# Reading one edge of an ester cyclase through a minibinder's edits

What does the binder cover? The target is an ester cyclase from an unclassified member of the Chloroflexota, and the sequence used may be one domain of it. The binder is a 93-residue minibinder that settles over a largely apolar patch, where proline- and methionine-rich loops meet part of a helix. Every structure and every outcome described here is a computed prediction, and none has been tested at the bench.

Target sequence: MGRFETVAKTFVDAINRKDLDAIARHYAENCTVEDPMNPAPLKGRNAVREDAAAFIRAFPDVRLEIGELLERGDVGMAEYRITGTNTGPMATPMGEVPPTGKRVDVHGSVYVRLNDQNLTVEEHRHYDVAGLMRALGLMPEPEAATVASR

Starting design: NTALIFLFVYLYQLFKEDDDDDDDGGPVFTEDTGKLLIKNVLEGDYSKAGKILRELKKKKPSKKDKKELLEVLKKEFGDDPDFRELERAINKQ

Predicted complex (target, then binder):
């Protein structure tokens, strides 16, 4: 089992247990995390912990699955899938949004750089934020999708 | 641009609400209010942009108010595909 595969499995377990301390401990104190939901990068372990807490609050039943994983030296990339139900309020840069009750199924990819202690020092998250908002009923569906159902 | 997505989320919620032709005060939307909203979004002051939108929602804007705001926003965001879908959805009323 490769270096990144081992780290990914323990991270998936921490997320799926909703263990904020375990989630935060996967990151270096000086980490930087880029997430499309946030206009500015998350900086530091505490920012990552608070981001995870906000996400779990919005989706208390969140499940994370890691798919294809590629690694080279200190860098890895993986496909992932996140599912959950929006039963709690969701934080956005413009304010809090009330729960929608809608289920989501998000496919994305992630870039990760690890340090010598196998802690994440840099992470880039990639997923379709507009699609997520549409699944929550917070944005209109594209007309092409509507027409295709006819 | 992720910030625009959240602007469009709040606009969609505002425009989905039933219109209130019984305006309880003066105009809820002015051209200046729409320009201020755009300015804060483009400058990255998303907290202030969010406050503007929440205050507008509380005043229950009329169809005319919503139409005027949409025209101001269209001048800036009219080429954005997500804005075009928002405009299409609103005009299907």
């Amino acid at each position: 089992m490769g270096r990144f595969e081992t780290v990914a499995k323990t991270f998936v377990d921490a997320i799926n247990r909703k263990d904020l301390d375990a989630i935060a401990r996967h990151y270096a104190e000086n980490c930087t995390v880029e997430d499309p939901m946030n206009p500015a990068p998350l900086k530091g372990r505490n920012a990552v912990r608070e981001d995870a807490a906000a996400f779990i609050r919005a989706f208390p039943d969140v499940r994370l699955e890691i798919g294809e994983l590629l690694e080279r030296g200190d860098v890895g990339m993986a496909e992932y899938r996140i599912t959950g139900t929006n039963t709690g309020p969701m934080a956005t840069p413009m304010g809090e949004v009330p729960p929608t009750g809608k289920r989501v199924d998000v496919h994305g990819s992630v870039y990760v750089r690890l340090n010598d202690q196998n802690l994440t020092v840099e992470e880039h998250r990639h997923y379709d934020v507009a699609g997520l908002m549409r699944a929550l009923g917070l944005m209109p569906e594209p007309e092409a999708a509507t027409v295709a159902s006819r | 641009n992720t910030a625009l997505i959240f602007l469009f989320v709040y606009l969609y919620q505002l425009f989905k609400e039933d219109d209130d032709d019984d305006d309880d005060g003066g105009p809820v939307f002015t051209e200046d209010t729409g320009k201020l909203l755009i300015k804060n979004v483009l400058e990255g002051d998303y907290s202030k942009a969010g406050k503007i939108l929440r205050e507008l929602k509380k005043k229950k804007p009329s169809k005319k108010d919503k139409k005027e705001l949409l025209e101001v926003l269209k001048k800036e965001f009219g080429d954005d595909p997500d804005f075009r879908e928002l405009e299409r959805a609103i005009n299907k009323q």

Which residues meet? On the target, one loop supplies Pro36 to Pro39, a second Thr92 to Val97, and a third Gly137 to Glu143. Helical residues Val129, Ala130, Met133 and Arg134 complete the site. The binder's helix 1 runs across the middle, with Ile5, Phe6, Leu7, Val9, Tyr10 and Tyr12 facing the target. Its helix 3 approaches target Met94, and its helix 5 lies along the third loop, where charged side chains meet target Arg134 and Glu143.

Each trial changes the parent, meaning the best design so far. An edit is carried forward only if it improves on that parent.

## A89K

What happens when a small residue on helix 5 becomes long and positively charged? In the starting design, which is the first parent, binder Ala89 rests against target Pro140.

The modelled interaction gets weaker, so the parent keeps Ala89. Lys89 still touches Pro140 and finds no new partner. A likely reason is that a charged chain gains little beside an apolar proline, though the contacts alone do not account for the loss.

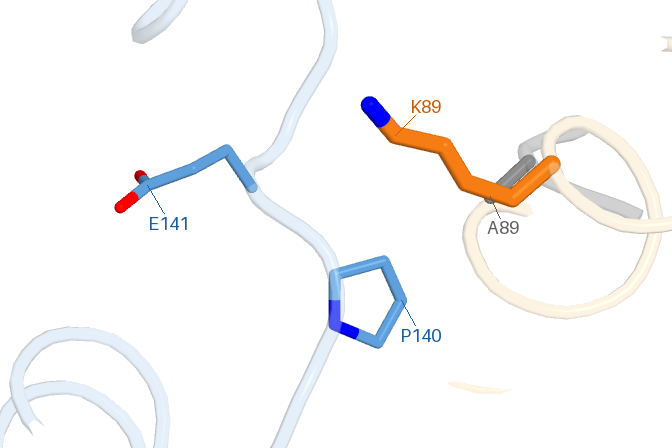
Close-up of A89K, with the old side chain in gray, the new one in orange and target residues Pro140 and Glu141 in blue. Each close-up shows one of several predicted models, with close polar atoms joined by dashes; the description keeps to bonds found in a majority of the models.

## Y12L

Can a plain aliphatic side chain replace an aromatic one on helix 1? Binder Tyr12 lies against target Leu138, Met139 and Pro140.

The modelled interaction gets much weaker, and Tyr12 stays. Leu12 keeps only Met139. Elsewhere, binder Ile5 picks up Met139 while binder Thr2 loses its apolar contact with Pro36. Leucine is smaller than tyrosine and has no ring, so it probably covers too little of this loop.

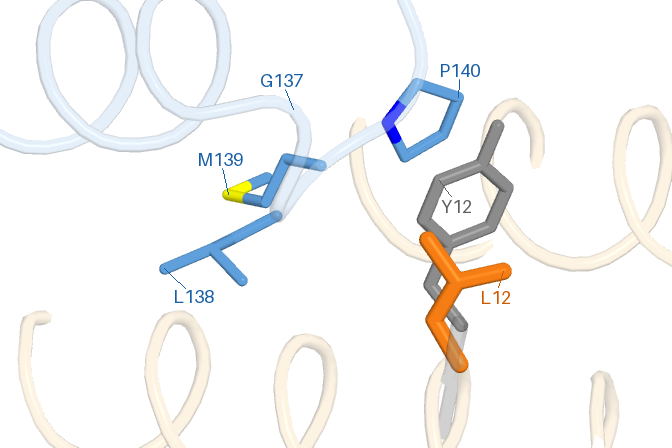
Close-up of Y12L, showing target residues Gly137, Leu138, Met139 and Pro140.

## A49L

Would a larger apolar residue on helix 3 make more of target Met94? Binder Ala49 already touches that methionine, and A49L adds bulk at the same point.

Here the modelled interaction gets weaker, and the parent is again unchanged. Leu49 still meets Met94, but binder Leu7 no longer does, and binder Tyr10 loses its side-chain hydrogen bonds to the backbone of target Gly95 and Glu96. Binder Phe8 gains Met139. The extra bulk may disturb neighbors that were already well placed.

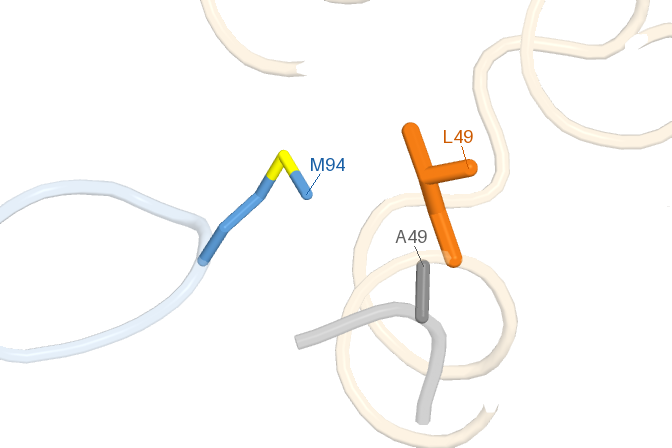
Close-up of A49L, showing target residue Met94.

## R88A

How much rests on an arginine at the end of the interface? Binder Arg88, on helix 5, forms a salt bridge with target Glu143, lies against it, and hydrogen-bonds to the backbone of target Glu141. R88A removes all of that chemistry.

The modelled interaction holds about level, so Arg88 is retained. Ala88 has no lasting contact with the target. Binder Tyr46 also loses Met94, and binder Glu85 loses its hydrogen bond to the backbone of Glu143. Perhaps these polar contacts add little overall; the contact list by itself would have suggested a cost.

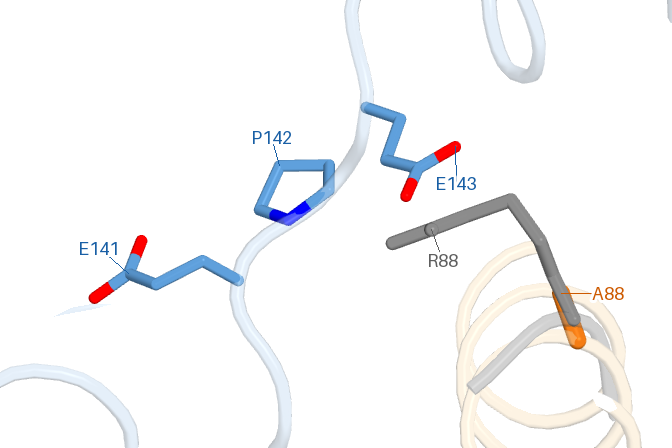
Close-up of R88A, showing target residues Glu141, Pro142 and Glu143.

## A3M

What if a small residue near the start of helix 1 becomes long and apolar? Binder Ala3 makes only marginal contact with target Met94.

The modelled interaction gets stronger, and A3M is carried forward into a new parent. Met3 now reaches target Met37, Asn38, Pro39 and Pro93, bridging two loops. Binder Lys92, far along the chain on helix 5, also gains a salt bridge with Glu143. The likeliest reason for the improvement is the added apolar surface, which suits a site rich in proline and methionine.

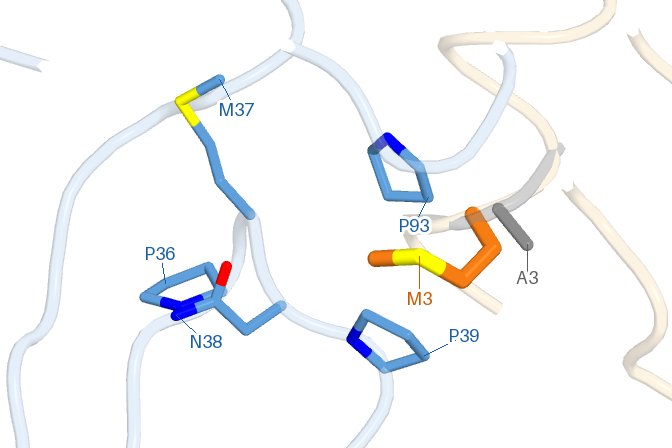
Close-up of A3M, showing target residues Pro36, Met37, Asn38, Pro39 and Pro93.

## D82N

Does the negative charge on helix 5 matter? In the parent, which now has Met3, binder Asp82 forms a salt bridge with target Arg134 and touches Met139. D82N keeps a similar size but removes the charge.

There is little to separate the two designs: the modelled interaction is about as strong as before, and Asp82 stays in the parent. Asn82 keeps Met139 and loses the salt bridge. That charge pair may contribute little to the prediction.

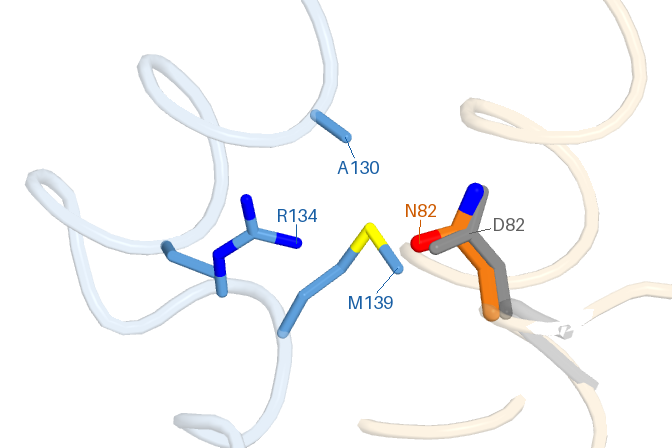
Close-up of D82N, showing target residues Ala130, Arg134 and Met139.

## F6I

Is an aromatic ring needed at the center of helix 1? Binder Phe6 touches target Met37, Thr92, Pro93, Met94, Val129 and Met133, and F6I puts a smaller, branched side chain in its place.

The modelled interaction barely shifts, and the parent keeps Phe6. Ile6 holds on to Met37, Thr92 and Met94 but gives up the others, while binder Met3 loses Asn38. Isoleucine is still apolar, which may be enough here despite the smaller contact area.

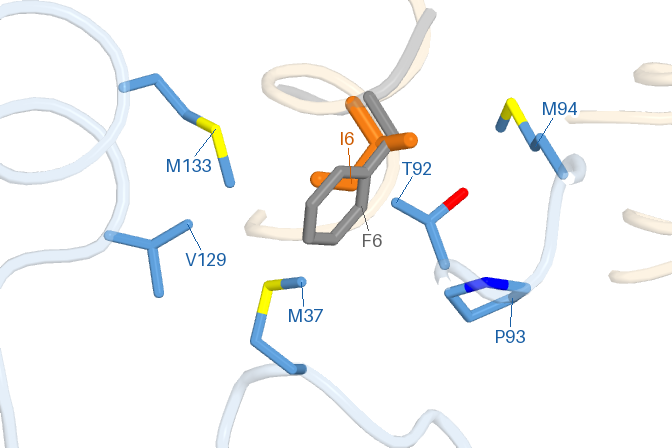
Close-up of F6I, showing target residues Met37, Thr92, Pro93, Met94, Val129 and Met133.

## Q13M

Could a polar residue on helix 1 do more as an apolar one? In this parent, binder Gln13 only grazes target Gly137 and Leu138.

Q13M leaves the modelled interaction roughly where it was, so Gln13 remains. Met13 does make firmer contact, touching target Val97 and Leu138. Why this brings no benefit is not clear from the contacts; they show only that extra apolar touch is not always rewarded.

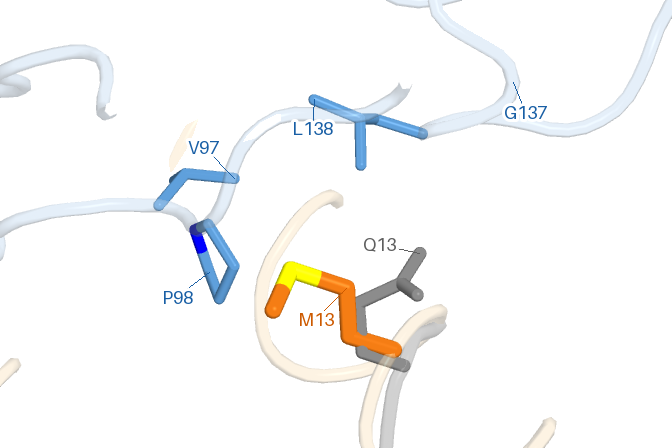
Close-up of Q13M, showing target residues Val97, Pro98, Gly137 and Leu138.

## L7E

What does a negative charge do in the middle of helix 1? Binder Leu7 sits against target Met94, and L7E places a carboxylate there.

The modelled interaction gets much weaker, and Leu7 is kept. Glu7 still touches Met94, but binder Met3 loses Met37 and binder Tyr46 loses Met94. A charge is a poor match for an apolar methionine, which probably explains much of the damage.

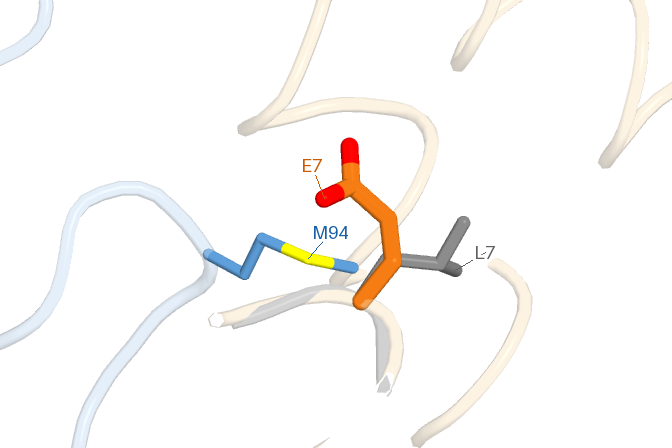
Close-up of L7E, showing target residue Met94.

## F6M

If position 6 is tried with a long, flexible side chain, does methionine serve as well as phenylalanine? The parent's Phe6 still spans target Met37, Thr92, Pro93, Met94, Val129 and Met133.

With F6M the modelled interaction gets weaker, and the parent stands. Met6 keeps Met37, Thr92 and Met133 but loses Pro93, Met94 and Val129. Isoleucine also gave up several contacts here without a clear cost, so lost contacts alone do not explain why methionine fares worse.

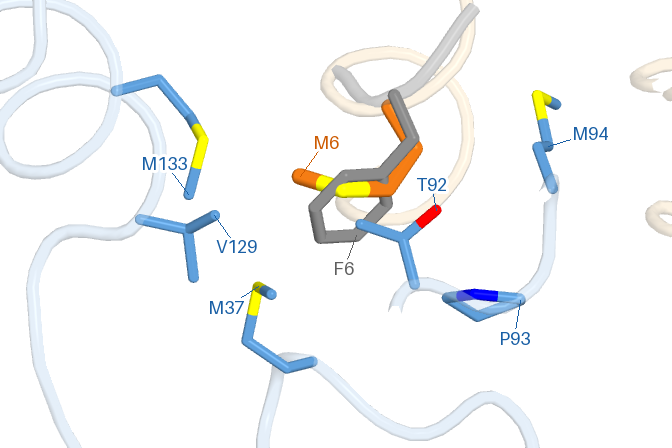
Close-up of F6M, showing target residues Met37, Thr92, Pro93, Met94, Val129 and Met133.

## K16M

Does a lysine near the end of helix 1 earn its place? Binder Lys16 comes only marginally close to target Gly137, and K16M swaps its charge for an apolar chain.

The modelled interaction is essentially unchanged, and Lys16 stays. Met16 makes no lasting contact with the target. With so little touching before or after, a small effect is what one would expect.

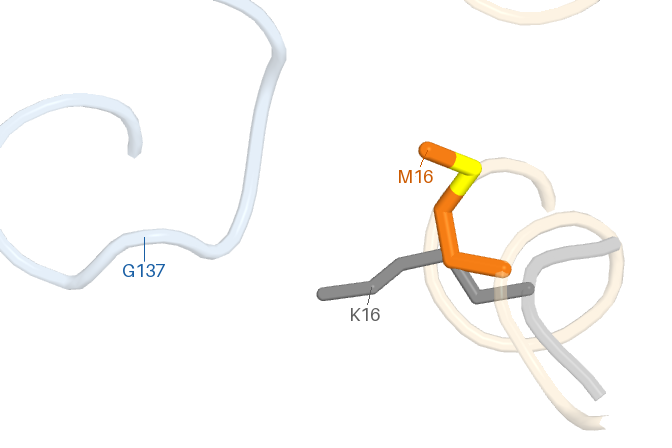
Close-up of K16M, showing target residue Gly137.

## K92H

Is the salt bridge that appeared alongside Met3 important? Binder Lys92, on helix 5, pairs with target Glu143, and K92H offers a shorter, ring-shaped side chain.

No real difference emerges in the modelled interaction, so Lys92 remains. His92 has no lasting contact with the target, and the salt bridge is gone. This pair therefore seems unlikely to be what made A3M helpful.

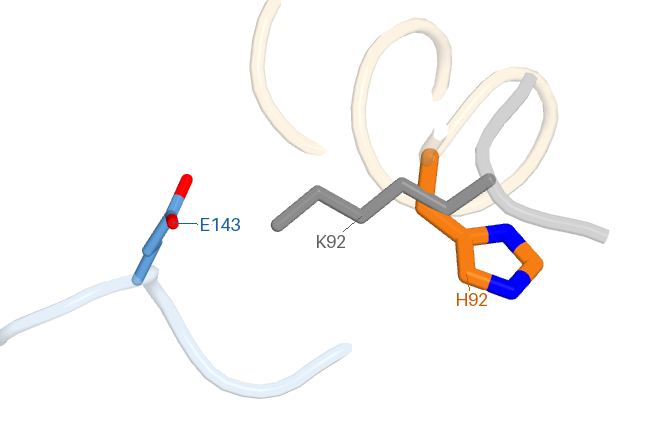
Close-up of K92H, showing target residue Glu143.

## R88K

If alanine is one test of position 88, what does a different positive charge do? Binder Arg88 still forms its salt bridge with target Glu143 and lies against it.

The modelled interaction again stays about the same, and the parent keeps Arg88. Lys88 retains the charge but loses lasting contact with the target. Together with R88A, this suggests that the prediction depends little on position 88.

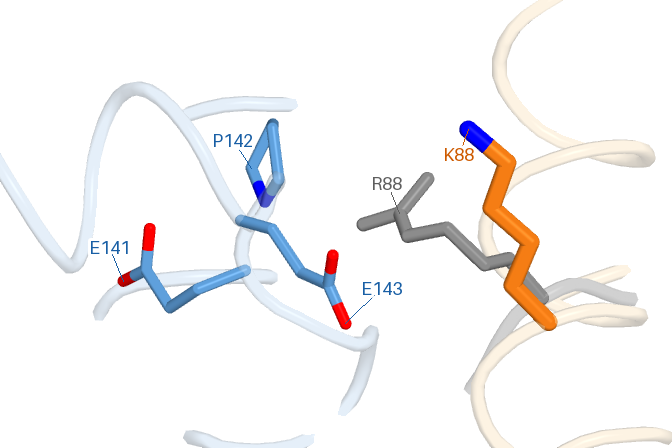
Close-up of R88K, showing target residues Glu141, Pro142 and Glu143.

## Y10H

Can a smaller, more polar ring work where helix 1 meets the second loop? Binder Tyr10 touches target Met94, Gly95 and Val97, and its side chain hydrogen-bonds to the backbone of Gly95 and Glu96.

The modelled interaction gets stronger, and Y10H joins A3M in the new parent. His10 hydrogen-bonds to target Thr92 and to the backbone of Gly95, and still touches Met94 and Gly95. Binder Val41 and Leu53 gain Met94, while binder Phe6 loses it and binder Arg54 loses its hydrogen bond to that residue's backbone. Histidine's smaller polar ring may suit this mixed spot better, though the neighbors' changes could matter as well.

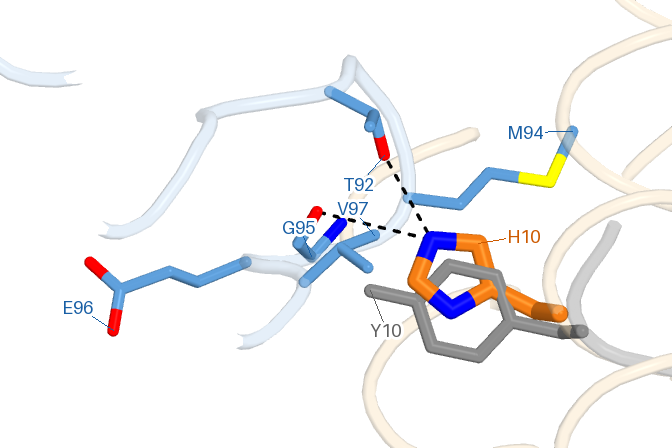
Close-up of Y10H, showing target residues Thr92, Met94, Gly95, Glu96 and Val97.

## E85I

Would an apolar residue suit the proline-containing third loop better than a charged one? Binder Glu85, on helix 5, touches target Pro142 and hydrogen-bonds to the backbone of Glu143.

The modelled interaction comes out about even, and Glu85 stays. Ile85 touches Pro140 and Pro142 but gives up the hydrogen bond, and binder Arg88 no longer lies against Glu143. Apolar gains and polar losses may roughly cancel.

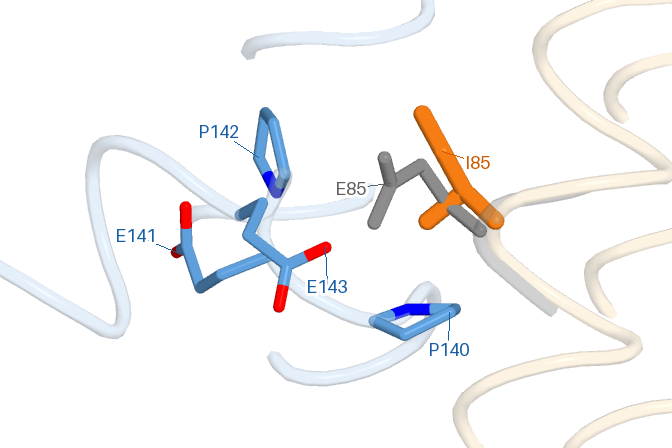
Close-up of E85I, showing target residues Pro140, Glu141, Pro142 and Glu143.

## Which design comes out best?

The overall best is the starting design with A3M and Y10H, and its modelled interaction is far stronger than that of the start.

Final design: NTMLIFLFVHLYQLFKEDDDDDDDGGPVFTEDTGKLLIKNVLEGDYSKAGKILRELKKKKPSKKDKKELLEVLKKEFGDDPDFRELERAINKQ

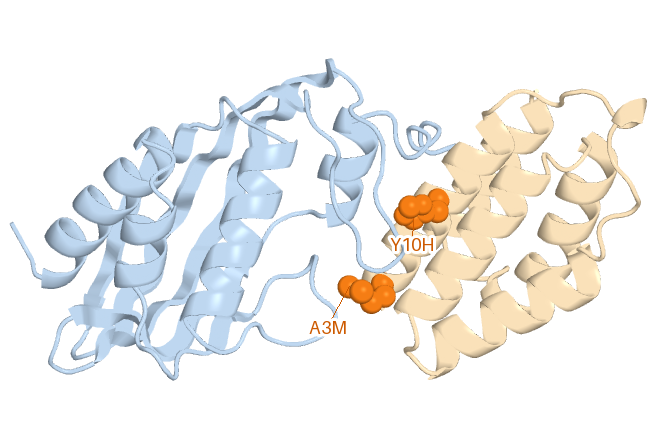
The whole final complex, with the target in pale blue, the binder in pale orange and the side chains that differ from the start as orange spheres.

## What does this target want from a binder?

The predictions favor an apolar helix 1 laid across the target's loops. Position 3 benefits from methionine's reach over alanine. Position 7 should stay apolar, since a charge facing Met94 is costly. Position 12 favors tyrosine over leucine against Leu138 to Pro140. Position 10 prefers histidine to tyrosine, pairing polar contacts with apolar ones. Position 6 accepts phenylalanine or isoleucine but not methionine as readily, for reasons that remain unclear.

On helices 3 and 5, the small alanines at positions 49 and 89 are better left alone: leucine at the first and lysine at the second both weaken the prediction. The edits tried at positions 13, 16, 82, 85, 88 and 92 change little, so the salt bridges to Arg134 and Glu143 look individually dispensable. Whether they can all be lost together was never tested.

What should be avoided, then, is charge against Met94, lost aromatic cover at position 12, and added bulk where a small residue already fits.